The target was ferrous iron transport protein A from a Clostridiales bacterium.

Target sequence: MPLTLMKPGETHVIRRISGPPDLRQRLGELGFVSGSDVTVVGGLGGDLILLVKGSRIALGQGMARHIHV

Starting minibinder: MSLAEEIYEEAKEFDGEFAENIYKLASSGKDEILARVAAFLVKVSPSLAPLALKLMKKVKSKEAIEKAISIVENDNDENVKEAVKELKKLQ

The two are predicted to dock like this:
């Protein structure tokens, strides 16, 4: 399911990253890779705070929609 | 460079769309919006907490400050807890 449907506080395993190659590479550099845990920490106006590999990362909806759990 | 521009430059290290959205909100001039942005930045990263404090100092409405702090004050992250203490000094 898309990450954007997760409730705050939930942790899921990333199954797949979609999108163009450069976007997928950027998400991977931030720690978003298949098999990693991701937690939704909070949100504001479509932007999300995600916890991955011990770091909090803020993403806009355009990038976050490519993370599938 | 303006505070909103400083926030943009730091935020784009995460994501360009996030940075653009935060820049627009930080430029709004509305106390409630600025306070909510400051609280959000505190939750993102310790590196953004100093800018969040500068932004909150521009907020004149104590009600806006209190409402925004209530959103983040129960976060269990140690860096967020520390930043919240600094935000509470502005009340």

All structures and changes in binding were predicted by a computational model, and none was measured.

For binding to the target, combining Glu13Ile, Phe40Met and Asp77Phe in the binder was predicted to be strongly detrimental. Phe40, on the binder's third helix, had covered target Gly43, Leu44, Asp47 and Ile49, while binder Glu13 and Asp77 had met target Arg26 and Arg56, respectively. The variant could not be placed reliably, and no single change could be blamed. The starting design remained the incumbent.

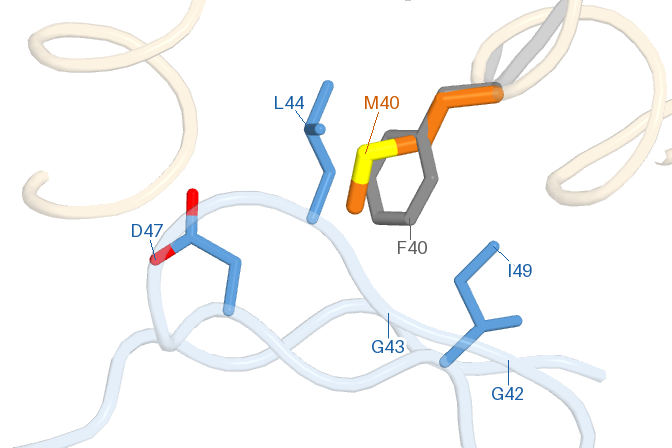
Phe40Met, with the old side chain gray and the new one orange, beside target Gly43, Leu44, Asp47 and Ile49 in blue. Throughout, dashed lines are the polar contacts of just the one model drawn; the discussion ignores those that don't recur across predictions.

The modelled interaction between the target and the Glu17Ser variant was essentially unaffected. On the binder's second helix, glutamate had rested against target Gly60 and hydrogen-bonded to the backbone of target Gly62. Serine only grazed Gly60, suggesting that those contacts contributed little overall. The change was not kept.

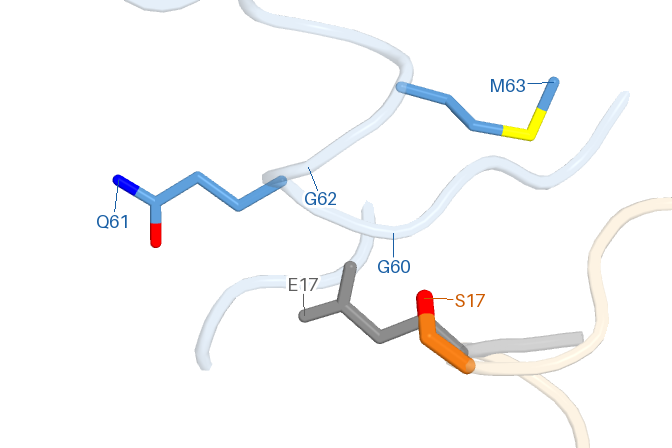
Glu17Ser beside target Gly60, Gln61, Gly62 and Met63.

Swapping in Asn21Glu was expected to leave a far weaker binder. The asparagine, also on the second helix, had hydrogen-bonded to target Asp47. Glutamate replaced a donor with a negative charge facing another, which probably explained why no dependable bound arrangement emerged.

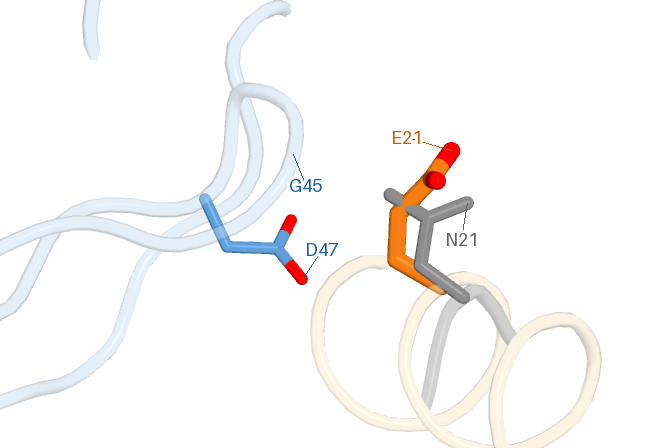
Asn21Glu laid onto the incumbent's pose, near target Gly45 and Asp47.

The prediction for Phe14Ala with Leu25Ile was sharply affinity-reducing. Phe14, on the binder's first helix, had lain against target strand residues Ile57 and Ala58, whereas binder Leu25 had only brushed target Leu44. Losing the ring seemed the likelier cause, though the changes were not separated and the variant's placement was uncertain.

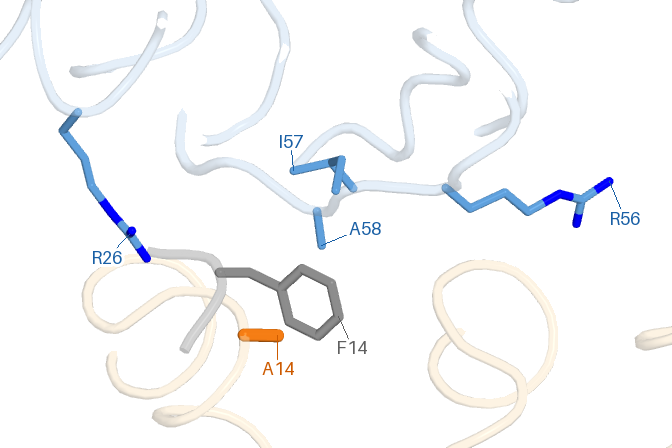
Phe14Ala laid onto the incumbent's pose, near target Ile57 and Ala58.

For binding to the target, Lys43Met was computed to be beneficial. The lysine, on the third helix, had held a positive charge close to target Arg56. Methionine kept the packing against target Ile49 and the backbone hydrogen bond to Arg56, and presumably relieved the repulsion. Binder Arg36 also gained contact with target Leu44 and a hydrogen bond to the backbone of target Gly43. This variant became the incumbent.

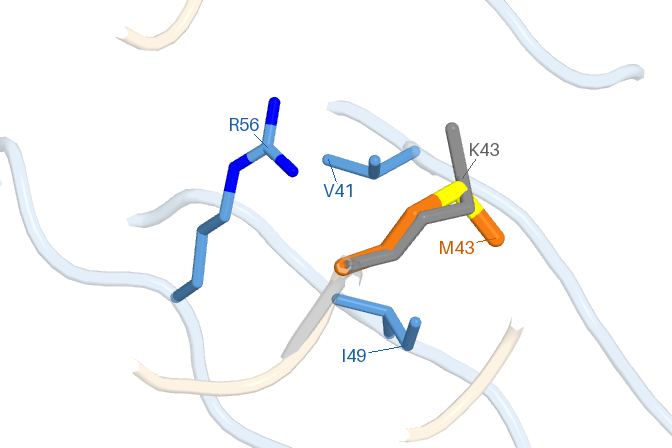
Lys43Met among target Val41, Ile49 and Arg56.

The predicted interaction between the target and the Asp15Glu, Phe18Leu variant suffered badly. In the binder's loop, Glu15 still hydrogen-bonded to the backbone of target Gly60 but no longer lay against target Leu59 and Met63. On the second helix, Leu18 reached target Asp47 but lost Ala58. Binder Glu13, Phe14 and Glu17 also shed contacts, suggesting that a longer acid, a missing ring or both had loosened the whole patch.

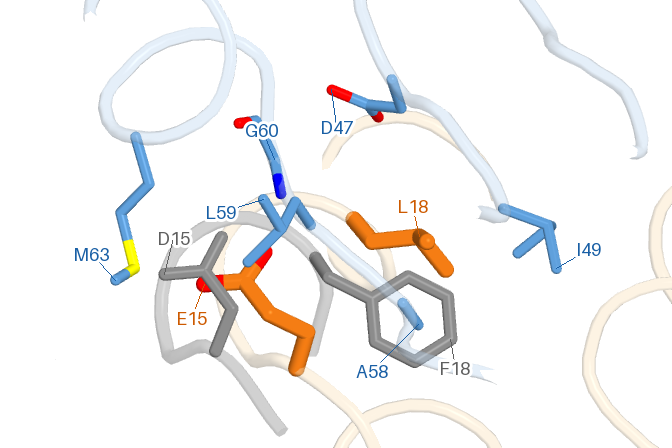
Asp15Glu and Phe18Leu with target Asp47, Ala58, Leu59, Gly60 and Met63.

Swapping in Val37Trp and Asp77Leu gave a much weaker binder in the model, with no trustworthy placement. Binder Asp77, in a loop, had formed a salt bridge with target Arg56 that leucine could not supply. Val37, on the binder's third helix, had scarcely reached target Leu44, and tryptophan may have been too bulky there.

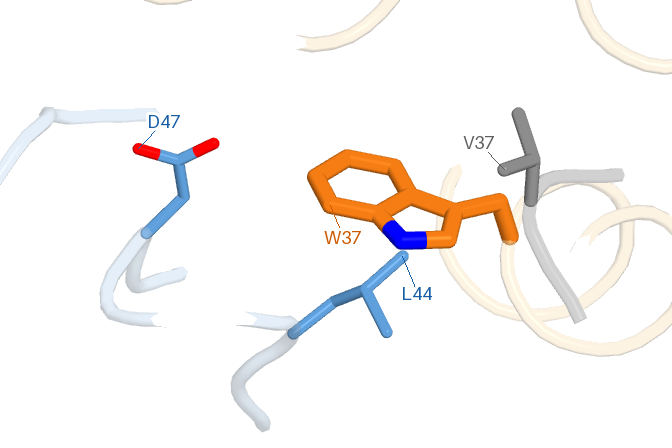
Val37Trp laid onto the incumbent's pose, near target Leu44 and Asp47.

Phe14Gln with Glu17Met was predicted to be affinity-reducing. Glutamine made no lasting contact where the ring had covered target Ile57 and Ala58. Methionine traded hydrogen bonds to the backbone of target Gln61 and Gly62 for packing against target Met63. The binder's intervening loop changed partners, with Gly16 bonding to target Gly60 in place of Asp15, but the new contacts apparently did not repay the losses.

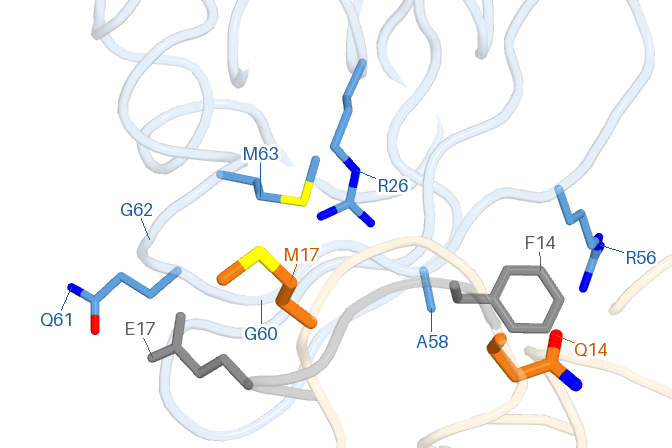
Phe14Gln and Glu17Met with target Ala58, Gly60, Gln61, Gly62 and Met63.

For modelled binding to the target, Val80Tyr was highly detrimental. On the sixth helix, tyrosine pressed against target Arg56, which valine had hardly touched. However, binder Met43 lost its packing against target Ile49, and binder Glu13 and Arg36 lost hydrogen bonds. The added bulk seemed to disturb the fit elsewhere.

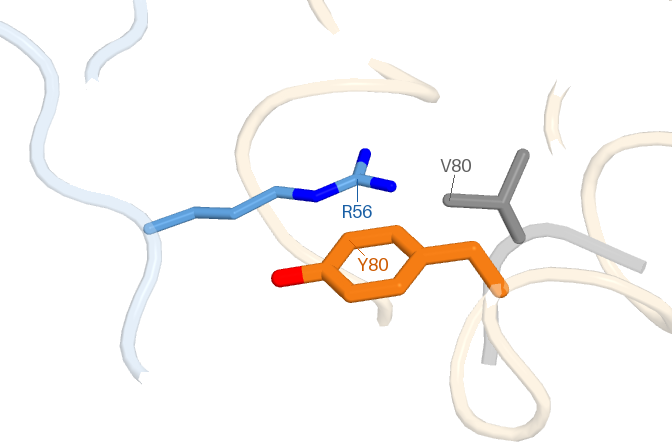
Val80Tyr beside target Arg56.

The computed interaction between the target and the Glu13Arg, Glu17Lys, Phe40Leu variant suffered severely, and no convincing complex formed. Leucine may have covered too little of the target surface between Gly43 and Ile49. The charge reversals could also have contributed, particularly with binder position 13 near target Arg26.

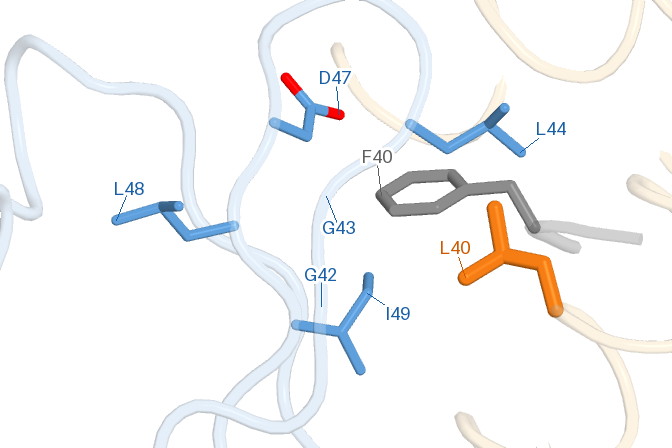
Phe40Leu beside target Gly43, Leu44, Asp47 and Ile49.

Swapping in Glu13Phe, Leu25Lys and Ile33Glu was predicted to make a stronger binder. Phe13 kept the backbone hydrogen bond to target Arg26, Lys25 lay against target Leu44 as leucine had in the incumbent, and binder position 33 still made no lasting contact. Binder Phe40 gained target Leu48, while binder Arg36 lost its bond to target Gly43. These small shifts did not clearly explain the gain. All three changes passed into the new incumbent.

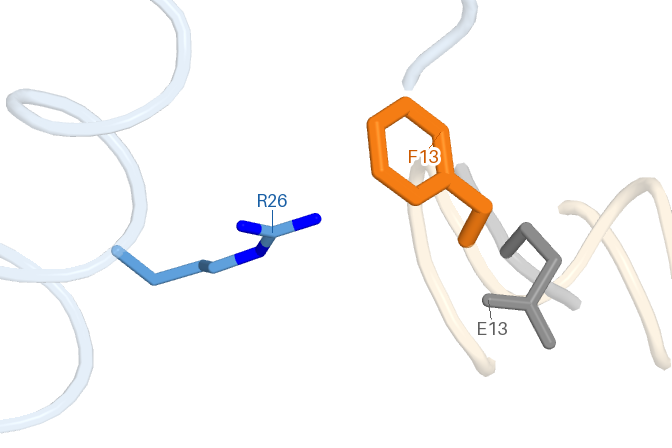
Glu13Phe beside target Arg26.

The model marked Glu20Lys, Ala35Gly and Val44Ala together as affinity-reducing. At binder position 44, on the third helix, alanine kept contact with target Ile49 but lost Ala58. Neither of the other positions steadily touched the target, although glycine could have destabilized that same helix. The cause could not be assigned from this variant.

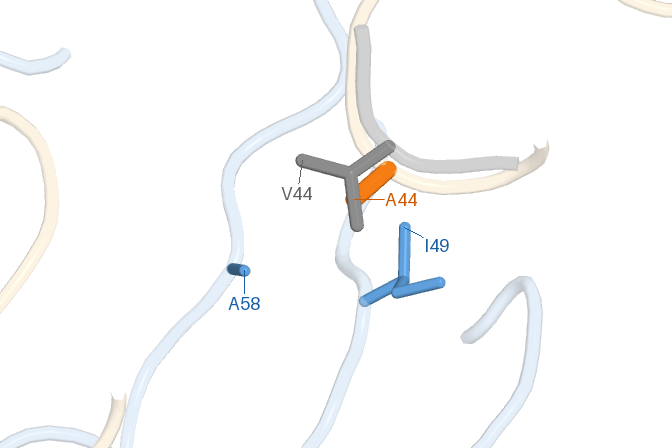
Val44Ala beside target Ile49 and Ala58.

For binding to the target, Asp75Tyr was expected to be very detrimental. This binder loop aspartate had formed a salt bridge with target Arg56. With a bulky, neutral ring in its place, the binder found no reliable position, suggesting that the charge pairing mattered.

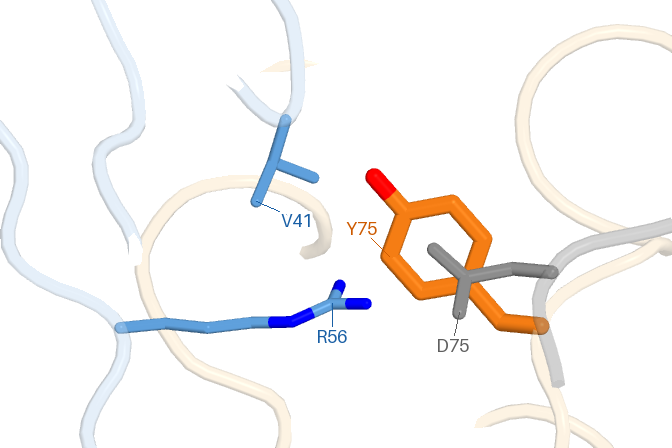
Asp75Tyr laid onto the incumbent's pose, near target Val41 and Arg56.

The predicted interaction between the target and the Val44Ala, Pro50Lys variant benefited, and both changes entered the incumbent. Alanine again kept target Ile49 and lost Ala58, while position 50, on the binder's fourth helix, made no stable contact before or after. The contacts did not explain the gain, though replacing proline may have helped that helix. Since Val44Ala had now appeared in both a loss and a gain, its companion changes seemed to make the difference.

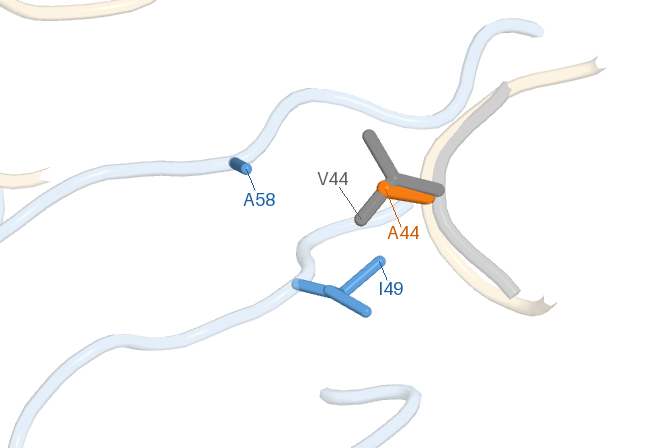
Val44Ala with target Ile49 and Ala58.

Swapping in Asp15Asn left a far weaker binder by prediction. Asparagine kept the hydrogen bond to target Gly60 and the contact with target Met63, and added a bond to the backbone of target Ala58, but lost the packing against target Leu59. Glutamate had also lost Leu59 despite keeping the charge, so the loop probably depended on both the length and the charge of aspartate.

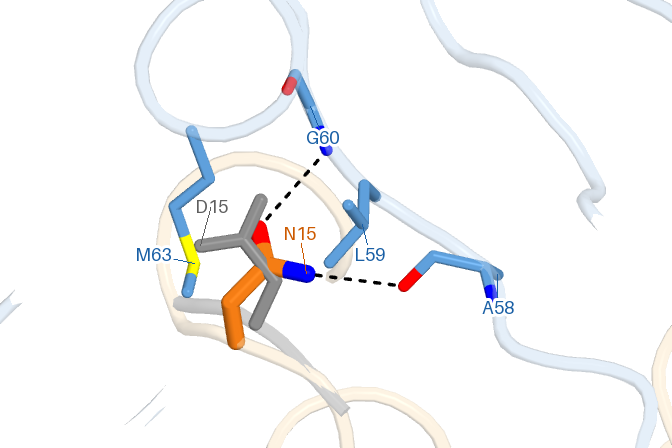
Asp15Asn among target Ala58, Leu59, Gly60 and Met63.

The computed effect of Met43Leu with Ala44Glu was strongly affinity-reducing, and the bound arrangement became uncertain. Both binder positions had touched target Ile49, with methionine also reaching target Val41. Glutamate probably brought a charge into this nonpolar patch, and branched leucine may have fitted less well than flexible methionine.

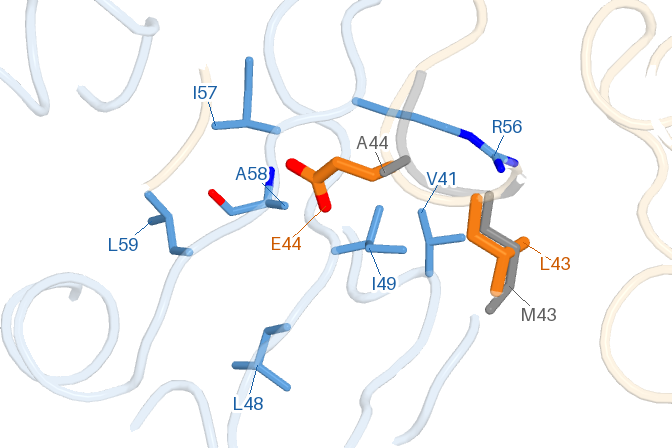
Met43Leu and Ala44Glu laid onto the incumbent's pose, near target Val41, Ile49, Arg56 and Ala58.

For binding to the target, Phe13Tyr with Ala44Met was predicted to be severely detrimental. Tyrosine preserved the backbone bond to target Arg26. Methionine reached beyond target Ile49 to Ile57 and Ala58, yet binder Phe40 lost target Leu48. The larger side chain may have wedged the surfaces apart, though a cost from tyrosine could not be excluded.

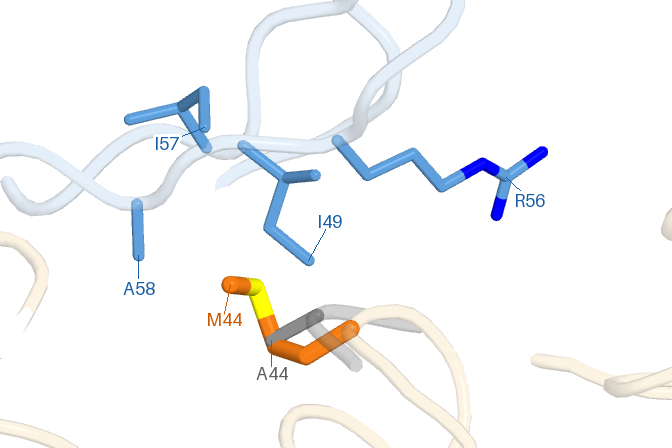
Ala44Met among target Ile49, Ile57 and Ala58.

The modelled interaction between the target and the Phe14Met, Ile22Tyr variant suffered greatly. Methionine held target Ala58 but lost Ile57. On the second helix, tyrosine settled against target Leu44 and Asp47, where isoleucine had only skimmed Leu44, but binder Glu17, Asn21 and Lys25 all gave up contacts. Both the missing ring at position 14 and crowding at position 22 were plausible causes.

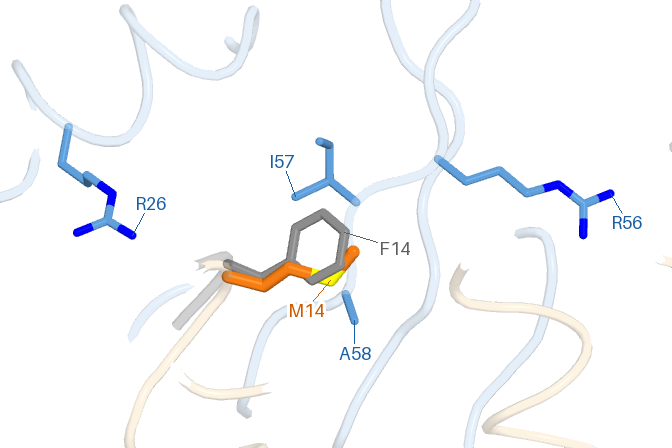
Phe14Met beside target Ile57 and Ala58.

The best design overall carried Glu13Phe, Leu25Lys, Ile33Glu, Lys43Met, Val44Ala and Pro50Lys. It was predicted to bind far better than the starting design, with a confidently modelled interface.

Final sequence: MSLAEEIYEEAKFFDGEFAENIYKKASSGKDEELARVAAFLVMASPSLAKLALKLMKKVKSKEAIEKAISIVENDNDENVKEAVKELKKLQ

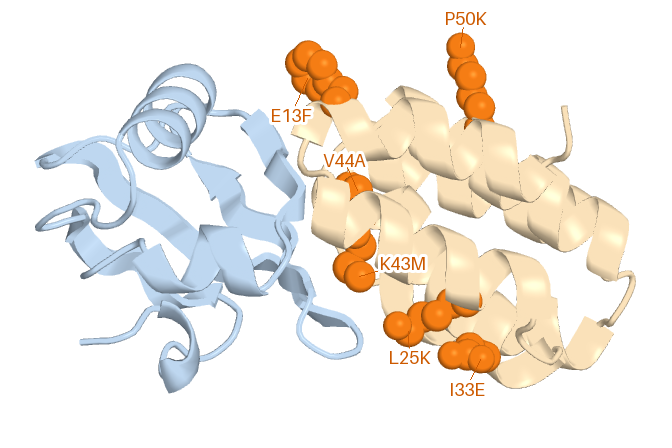
The final complex, with the target pale blue, the binder pale orange and side chains that differ from the start as orange spheres.

The predictions favored a binder that covered the target's strands with nonpolar side chains: Phe14 on target Ile57 and Ala58, Phe18 on target Asp47 and Ala58, Phe40 around target Leu44 and Ile49, and Met43 on target Val41 and Ile49. Every variant replacing one of those rings fared worse, though always alongside other changes. Binder position 44 accommodated small residues, alanine or valine.

Around that core, they favored specific polar partners: binder Asp15 at target Leu59 and Gly60, a neutral hydrogen-bond donor, Asn21, at target Asp47, and the acids Asp75 and, less certainly, Asp77 at target Arg56. Binder position 17 tolerated serine, and position 13 bonded through its backbone with several different side chains.

They disfavored positive charge near target Arg56, negative charge near target Asp47, and added bulk at binder position 80 and possibly at 22, 37 and 44. A new contact generally did not improve predicted binding when it came at the expense of established packing.